A tyrosine in a loop of the target, a TniQ family protein from Arcobacteraceae, is the landmark of the site studied here. Leucines and isoleucines lie to one side of it, and loops rich in acidic and basic residues to the other. The binder is a 118-residue nanobody (VHH). Every structure and binding outcome below is computed, and none has been measured.

Target: MISHVSRFIDLNNRKFIIRPKPEDDELLSSWLVRVARAHLTHTTSFTNMHFKEYKANIIWQRDLDIWCPDSLIKRLSFKSGYSENIIFNMTLRSLEGIIADKITGKTNTPNIRALGNYCHIKTKGGLMYCPECLKEDKIAYFRKIWRLEKHSVCYKHNINLLDRCSNCLTPLTISKSYEEKSFVYCYKCGEKIIS

Starting nanobody: QVQLVETGGGLVQAGGSLRLSCATSGFDVALYSNGWYRQAPGKERELVASIRVNGSIDYADSVKGRFTISRDNAKNTISLEMNSLKPDDTAVYYCNIIDGQNRAIDNWGQGTQVTVSS

Predicted complex (target, then binder):
């Protein structure tokens, strides 16, 4: 069998080749998707190749922005060259003591919108965005505050945050993409969400 | 609506101190990056101090060691303590939100006048 080939492409102990700078208000999930896209790789394939200690796709089947364990924070710090504190500050757990007393990831946390991918919430999604912010960004990214229930209006543009594609009404799933396009395109229909 | 109200300016002699305060509403100061700007007559508005969401603090070279930015989450305020003031510090001072790409939002308060006499 060709098991020796996997040794030559073993990314598990390798640093990321391309290391996009995280924004200080950015969601961890947003940054990690940007890392994968910078390597021209689908997000789940990218993390499966780099984090073989995790069951395939498990990183994205949970709410990464809350769930991200300390062990994964350490791995991301090694891979990216950014400090563990920088990685942690992209998680919603970094808002403990500000938006909630404890943010454990075991149950719904007050003021954090639940992602629809592990409950049957079909009337609204848990990741929201301001299309004007994404349009203005030099490099589009999703902010931590867009996961917070108390922040339903964009502070900069004074418009309601959106939770889905305006064309096909599919809620956002940040880890998915339409072909090779960035997350400013709907993963389902391919239309721009920033119109 | 985000609102920003600057107070604490005044007339002070060189070597003196002032403490500016920024009362904010419409957002939680702990969740955003913030900065103090100043604009002298006939000059461009310049960033003099910033405090990031992650706690990082930066100062312009002209004020480093003399000015201290701080944030009070309970009062939803941002402050600028100014010591060892110089006539060159004379300006209108403004606070604002800074996005993750270092751009101030286009929503400025009236500011607070600081005048330093020799």
């Amino acid at each position: 069998m060709i098991s020796h080939v996997s040794r030559f492409i073993d990314l598990n102990n390798r640093k990321f080749i391309i290391r996009p700078k995280p924004e200080d208000d950015e969601l961890l999930s947003s940054w990690l998707v940007r890392v994968a896209r910078a390597h021209l790789t689908h997000t789940t394939s990218f993390t499966n190749m780099h984090f073989k200690e995790y069951k395939a796709n498990i990183i994205w089947q949970r709410d990464l922005d809350i769930w991200c364990p300390d062990s994964l924070i350490k791995r991301l710090s090694f891979k990216s060259g950014y400090s563990e504190n920088i990685i942690f500050n992209m998680t919603l757990r970094s808002l403990e003591g500000i938006i909630a007393d404890k943010i454990t990831g075991k149950t719904n946390t007050p003021n954090i919108r639940a992602l629809g991918n592990y409950c049957h919430i079909k009337t609204k999604g848990g990741l929201m965005y301001c299309p004007e912010c994404l349009k203005e960004d030099k490099i589009a990214y999703f902010r931590k505050i867009w996961r917070l229930e108390k922040h339903s209006v964009c502070y900069k543009h004074n418009i309601n945050l959106l939770d889905r594609c305006s064309n096909c009404l599919t809620p956002l799933t940040i880890s998915k993409s339409y072909e090779e396009k960035s997350f400013v395109y709907c993963y389902k229909c391919g239309e721009k969400i920033i119109s | 609506q985000v609102q920003l109200v600057e107070t604490g300016g005044g007339l002070v002699q060189a070597g003196g101190s002032l403490r500016l305060s920024c009362a904010t509403s419409g957002f939680d100061v702990a969740l955003y990056s913030n900065g103090w700007y100043r604009q002298a007559p006939g000059k461009e508005r310049e960033l003099v101090a910033s405090i990031r969401v992650n706690g990082s603090i930066d100062y312009a070279d002209s004020v480093k060691g003399r000015f201290t930015i701080s944030r009070d989450n309970a009062k939803n305020t941002i402050s600028l303590e100014m010591n060892s003031l110089k006539p060159d510090d004379t300006a209108v001072y403004y606070c604002n939100i800074i996005d993750g790409q270092n751009r101030a939002i286009d929503n400025w308060g009236q500011g607070t006048q600081v005048t330093v006499s020799s």

Numbering is sequential along each chain rather than by an antibody scheme. At the start, the nanobody's CDR1 rests on the target's Leu95, Ile98, Ile99, Ile145 and the landmark Tyr155. CDR2 meets the target's Asp24 and Asn89, and CDR3 reaches Glu136 through Tyr141 and Lys156. Each round alters the baseline, the best design so far, and every substitution is in the nanobody.

Round 1 makes Tyr32→Phe in CDR1, and the variant is predicted to bind more tightly. The ring lies against the target's Ile145 and Tyr155 both before and after, while the nanobody's Leu31 gains contact with the target's His151. The tyrosine hydroxyl had no evident hydrogen-bond partner on the target, so removing it probably lowers the cost of burying the ring. Phe32 enters the baseline.

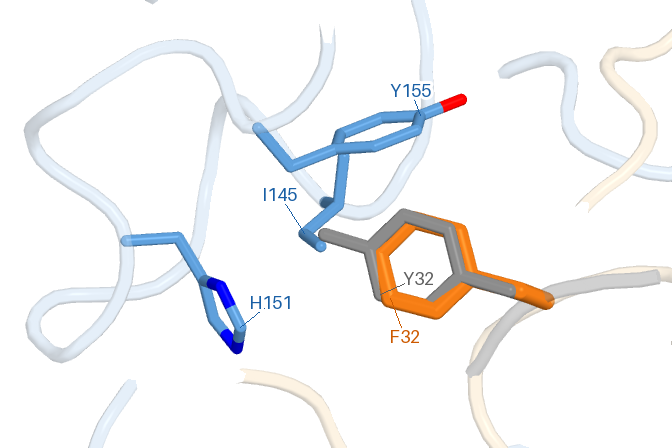
Tyr32→Phe beside the target's Ile145, His151 and Tyr155, with the old side chain in gray, the new one in orange and target residues in blue. Throughout, dashed lines are the polar contacts of just the one model drawn; the text counts only contacts that most of the models share.

In round 2, Ala30→Thr in CDR1 underperforms in silico. Either side chain touches the target's Ile98, and the nanobody's Phe32 even picks up the target's His151. The contacts do not explain the loss, though a branched, polar residue may fit poorly beside an isoleucine. Ala30 stays.

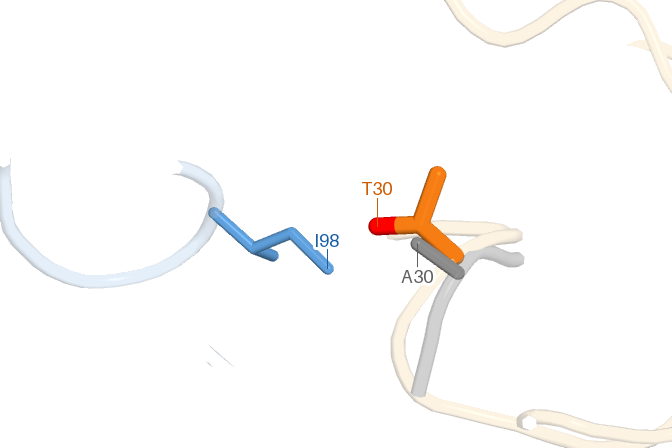
Ala30→Thr next to the target's Ile98.

Round 3 combines Asp28→Gly + Ser33→Ala + Ile97→Ala + Arg103→Ser, giving a design predicted to bind more weakly. Position 28 has no stable partner either way, but Ala33 cannot keep the serine's hydrogen bond to the target's Asp24. In CDR3, Ala97 no longer reaches the target's Tyr155, and Ser103 gives up the arginine's salt bridge to Asp137 and hydrogen bond to the Glu136 backbone. The pose shifts, and no single substitution can be blamed. The set is dropped.

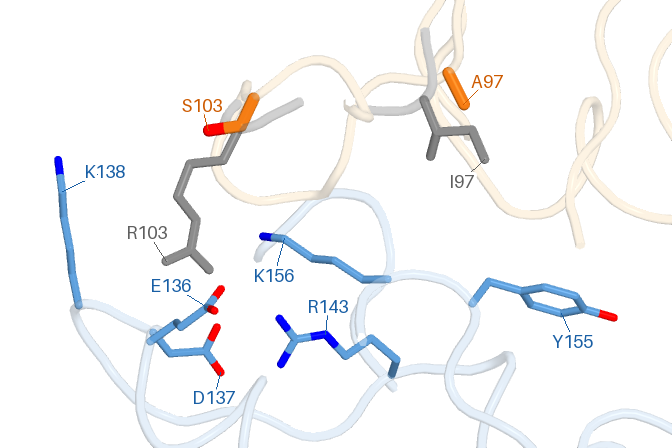
Arg103→Ser and Ile97→Ala with the target's Glu136, Asp137, Lys138, Arg143, Tyr155 and Lys156.

Round 4 tests Asn54→Lys in CDR2, and predicted binding weakens. The asparagine rested on the target's Asn89, whereas the lysine hydrogen-bonds to the backbone of Ser94. Meanwhile the nanobody's Ala30 and Leu31 lose the target's Ile98 and Leu95, respectively. The long, charged side chain may win its bond at the expense of hydrophobic packing in CDR1, and it is not kept.

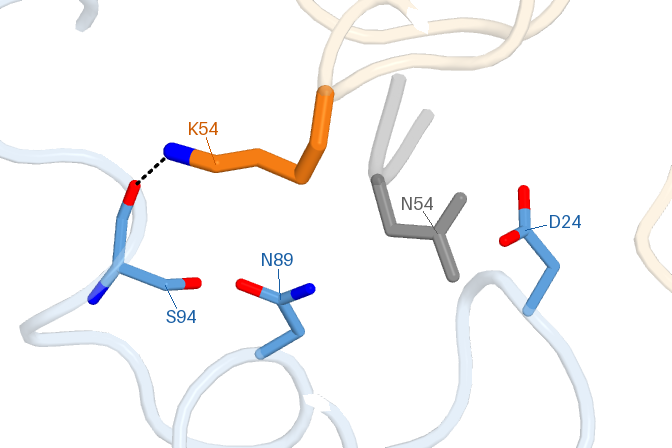
Asn54→Lys near the target's Asp24, Asn89 and Ser94.

With Ala104→Thr in CDR3, round 5 outperforms the baseline in silico. The alanine only grazed the target's Lys156, while the threonine engages it through a backbone hydrogen bond. The nanobody's Asp99 moves its salt bridge from the target's Lys156 to Arg143, and its Gln101 gains a hydrogen bond to the target's Glu23. The β-branched threonine plausibly settles the loop into a better arrangement. It joins Phe32 in the baseline.

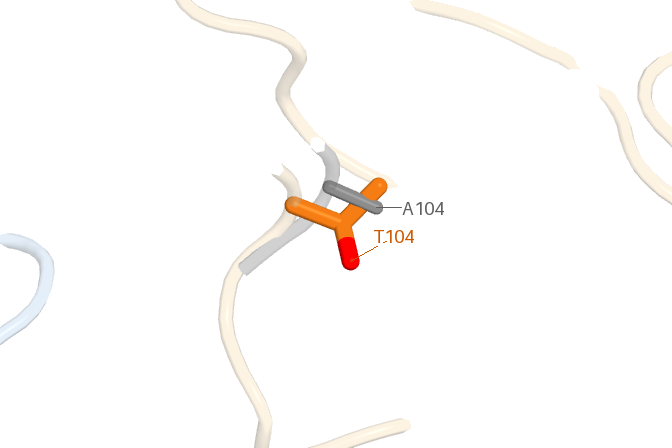
Ala104→Thr, with no target residue close enough to be drawn.

Round 6 introduces Arg52→Lys + Val53→Ser + Asn54→Leu + Arg103→Phe, and the result underperforms by a wide margin in silico. No reliable binding geometry emerges, so the new contacts are unknown. Previously, Arg52 formed a salt bridge with the target's Asp24, Val53 lay against Asp24 and Asp25, Asn54 met Asn89, and Arg103 paired with Asp137. Disturbing both acidic regions at once may be too much. All four substitutions are discarded.

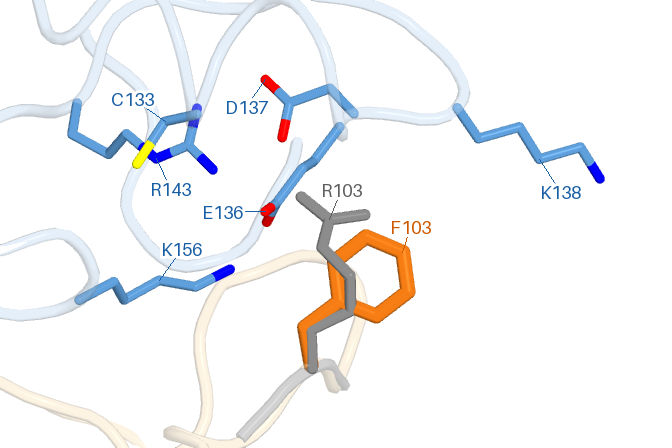
Arg103→Phe with the target's Cys133, Glu136, Asp137, Lys138, Arg143 and Lys156.

Round 7 brings Phe27→Leu + Ala30→Gly + Asn54→Gly + Ile57→Thr, and tighter binding is predicted. In CDR1, Leu27 packs against the target's Tyr155, where the phenylalanine had no lasting contact. Gly30 merely brushes the target's Ile98, Gly54 does the same at Asn85 and Asn89, and position 57 in CDR2 remains unengaged. The nanobody's Asp28 now touches Ile98 and forms a salt bridge with the target's Lys150, while its Leu31 trades the target's Ile98, Ile99 and His151 for Ile145. Smaller side chains may let CDR1 reseat, although this round cannot apportion the credit. All four are carried forward.

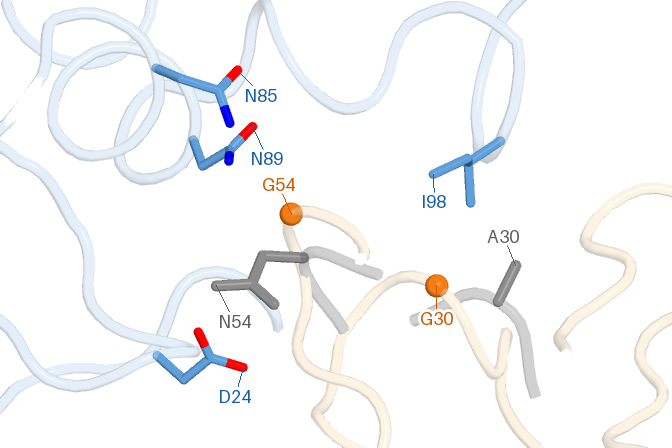
Asn54→Gly and Ala30→Gly with the target's Asp24, Asn85, Asn89 and Ile98.

Leu31→Phe, the CDR1 substitution of round 8, is predicted to bind much more weakly. The ring keeps the leucine's partners on the target, Leu95, Ile145 and Leu148, and adds Ile98, Ile99 and His151. However, the nanobody's Asp28 loses its salt bridge to Lys150, its framework Asn73 leaves Ile98, and its Gln101 loses the bond to Glu23. The larger ring apparently fits this hydrophobic patch only by displacing other parts of the interface. Leu31 is retained.

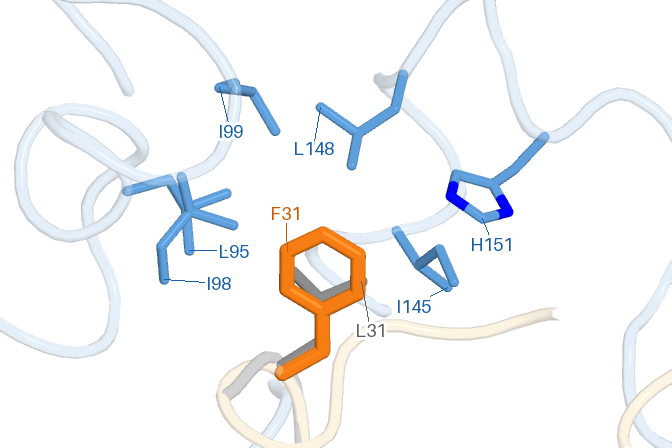
Leu31→Phe among the target's Leu95, Ile98, Ile99, Ile145, Leu148 and His151.

In round 9, Leu27→Phe + Arg52→Tyr + Gly54→Asn + Thr104→Ala heavily underperforms in silico. Tyr52 still touches the target's Asp24 but lacks the charge for a salt bridge. The other three restore starting residues: Asn54 regains the target's Asn89, but Phe27 loses Tyr155 and Ala104 loses Lys156. The salt bridge from the nanobody's Asp28 to the target's Lys150 also disappears. Undoing earlier gains probably contributes, so the cost of Tyr52 itself is unknown. The baseline stands.

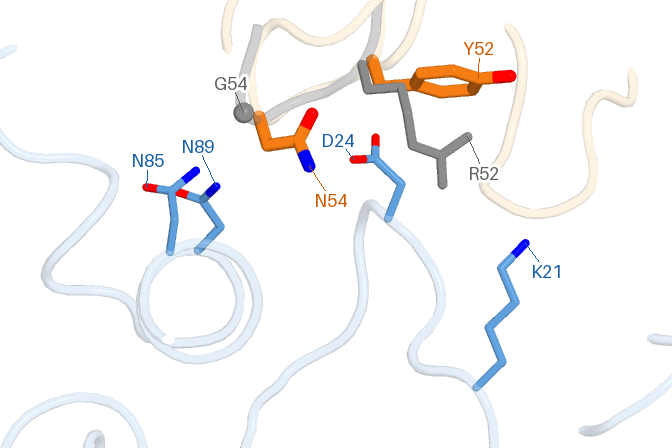
Arg52→Tyr and Gly54→Asn with the target's Lys21, Asp24, Asn85 and Asn89.

Round 10 makes Phe32→Asn, which is predicted to weaken binding. The asparagine stays against the target's Tyr155 and hydrogen-bonds to it, but gives up the ring's packing with Asp25 and Ile145. Since phenylalanine beats both tyrosine and asparagine here, nonpolar surface seems to be worth more than a polar group. Phe32 remains.

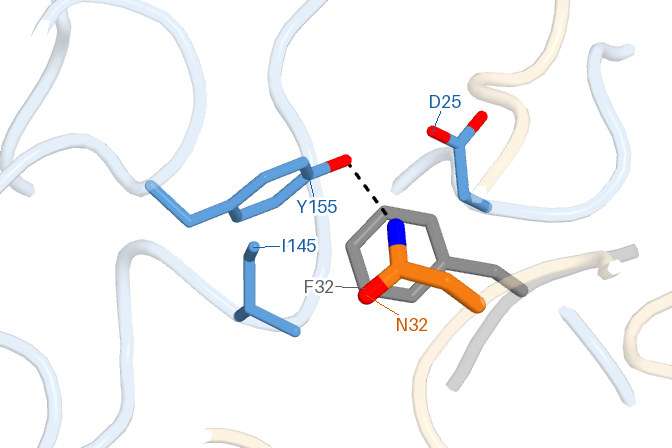
Phe32→Asn with the target's Asp25, Ile145 and Tyr155.

Round 11 tries Gln101→Gly in CDR3, and predicted binding is essentially unchanged. The glutamine hydrogen-bonded to the target's Glu23 and the Lys138 backbone and lay against Asp137 and Tyr141, and the glycine keeps none of this. The nanobody's Arg52 also loses its salt bridge to Asp24 and its Thr104 the bond to Lys156, while its Asp99 gains a hydrogen bond to Tyr155. The contacts do not account for the tie, though exposed polar bonds often add little because water competes for them. The baseline keeps Gln101.

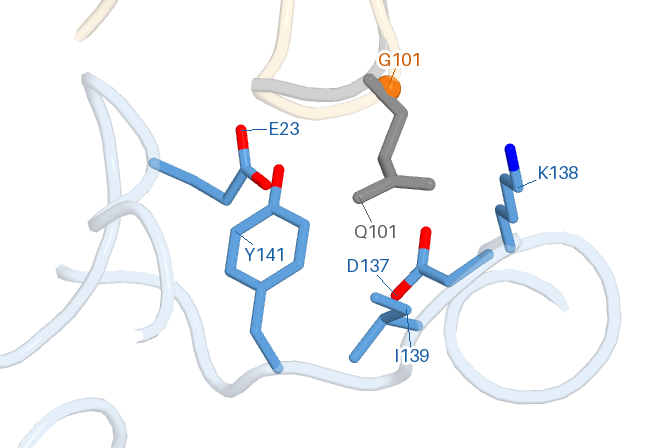
Gln101→Gly with the target's Glu23, Asp137, Lys138, Ile139 and Tyr141.

For round 12, Leu27→Val + Phe32→Trp + Asp99→Glu + Asp106→Asn is predicted to bind far more weakly. Val27 and Trp32 keep their predecessors' partners. In CDR3, Glu99 pairs with the target's Lys156 instead of Arg143 and comes near the like-charged Asp25, while neutral Asn106 loses the aspartate's salt bridge to Lys156. The nanobody's Asp28 separates from the target's Lys150, and its Leu31 moves from Ile145 to Ile98. Misplaced charge and the bulkier tryptophan could each contribute, and the set is rejected.

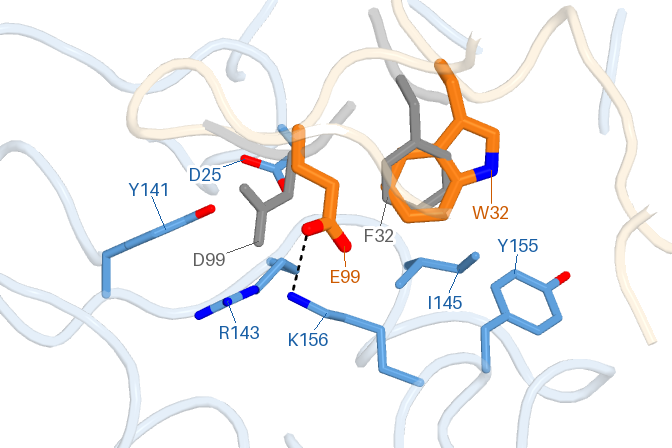
Phe32→Trp and Asp99→Glu with the target's Asp25, Tyr141, Arg143, Ile145, Tyr155 and Lys156.

Round 13 applies Ser33→Thr + Val53→Tyr + Gly54→Phe + Arg103→Tyr and sharply underperforms in silico. Tyr53 hydrogen-bonds to the target's Lys144 and the Asn89 backbone and reaches Leu95, while Phe54 settles against Asn89. But positions 33 and 53 both lose their hydrogen bonds to the target's Asp24, and Tyr103 cannot replace the arginine's salt bridges to Glu136 and Asp137. The new aromatic contacts seem a poor exchange for those at the acidic loops. Nothing is carried forward.

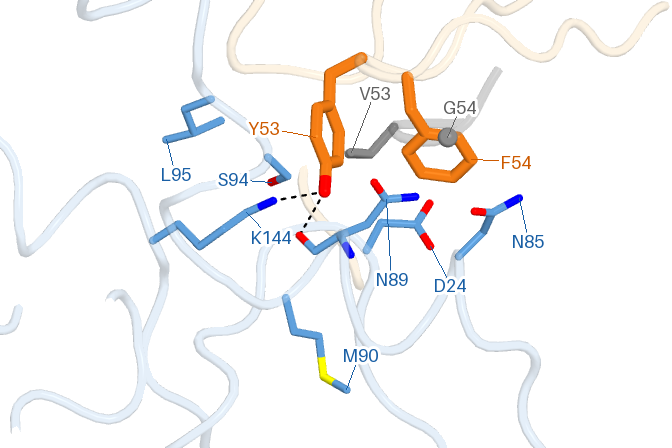
Val53→Tyr and Gly54→Phe with the target's Asp24, Asn85, Asn89, Met90, Ser94, Leu95 and Lys144.

Round 14 combines Gly30→Tyr + Leu31→Lys + Ser33→Tyr + Asp106→Glu, and predicted binding is much weaker. The variant has no dependable placement on the target. In the baseline, Gly30 skims the target's Ile98, Leu31 sits among Leu95, Ile145 and Leu148, Ser33 bonds to Asp24, and Asp106 pairs with Lys156. A charge in the hydrophobic patch and large rings in place of small residues are plausible causes, though neither is isolated. The baseline is kept.

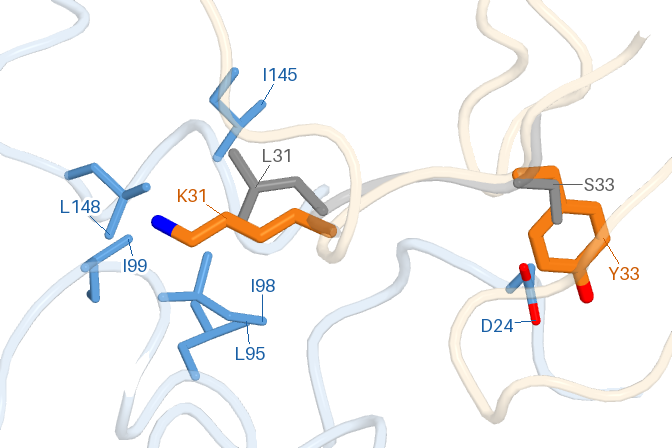
Leu31→Lys and Ser33→Tyr, with the variant laid onto the baseline pose beside the target's Asp24, Leu95, Ile98, Ile99, Ile145 and Leu148.

In round 15, Asp99→Phe underperforms the baseline in silico. The salt bridge to the target's Arg143 gives way to glancing contact with Asp25 and Tyr141. The nanobody's Asp28 also loses the target's Ile98 and Lys150, and its Leu31 again moves from Ile145 to Ile98. A short acidic side chain appears better matched to this charged spot, and Asp99 stays.

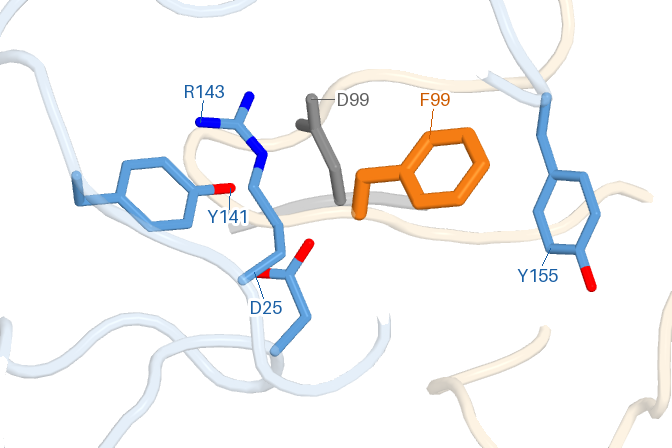
Asp99→Phe with the target's Asp25, Tyr141, Arg143 and Tyr155.

Round 16 makes Leu27→Phe alone, and the variant is predicted to bind more weakly. Contact with the target's Tyr155 is replaced by a faint touch on His151. This isolates one substitution from round 7 and indicates that leucine helps in its own right, probably by fitting against the tyrosine ring. Leu27 is retained.

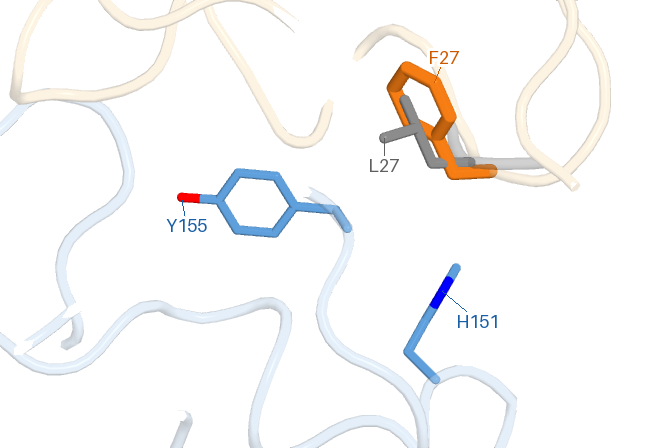
Leu27→Phe with the target's His151 and Tyr155.

The best design overall is that of round 7, which differs from the start by Phe27→Leu + Ala30→Gly + Tyr32→Phe + Asn54→Gly + Ile57→Thr + Ala104→Thr. It is predicted to bind much more tightly than the starting nanobody, and its interface is modelled with confidence.

Final nanobody: QVQLVETGGGLVQAGGSLRLSCATSGLDVGLFSNGWYRQAPGKERELVASIRVGGSTDYADSVKGRFTISRDNAKNTISLEMNSLKPDDTAVYYCNIIDGQNRTIDNWGQGTQVTVSS

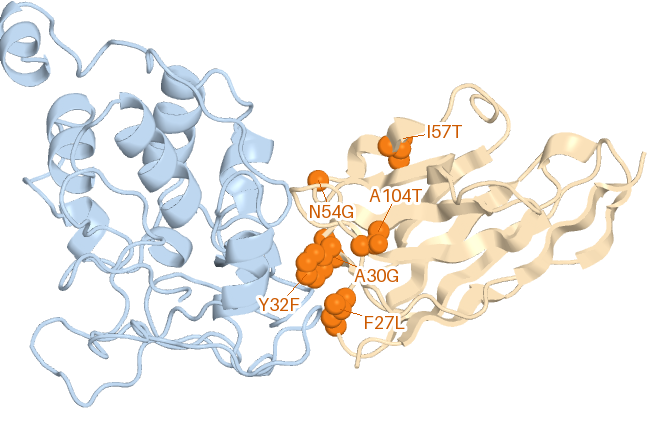
The whole final complex, with the target in pale blue, the nanobody in pale orange and side chains that differ from the start as orange spheres.

The predictions favor a closely fitted nonpolar core. The target's Tyr155 is surrounded by the nanobody's Val2, Leu27, Phe32, Ile97 and Ile105, and the patch formed by its Leu95, Ile145 and Leu148 receives the nanobody's Leu31. Single substitutions support leucine over phenylalanine at 27 and 31, and phenylalanine over tyrosine or asparagine at 32. Small residues seem preferable at 30 and 54, although the glycines arrived only as part of a group.

Around that core, the predictions favor complementary polar groups, with direct support for aspartate at 99, facing the target's Arg143, and threonine at 104, beside its Lys156. The best design also sets Ser33 and Arg52 against the target's Asp24, Arg103 against Glu136 and Asp137, Asp28 against Lys150 and Asp106 against Lys156, though these nanobody residues were changed only in combinations. Position 101 tolerates glycine. The changes to avoid are added bulk or positive charge at the hydrophobic patch, aromatic rings in place of charged partners, and new contacts that come at the cost of CDR1's fit.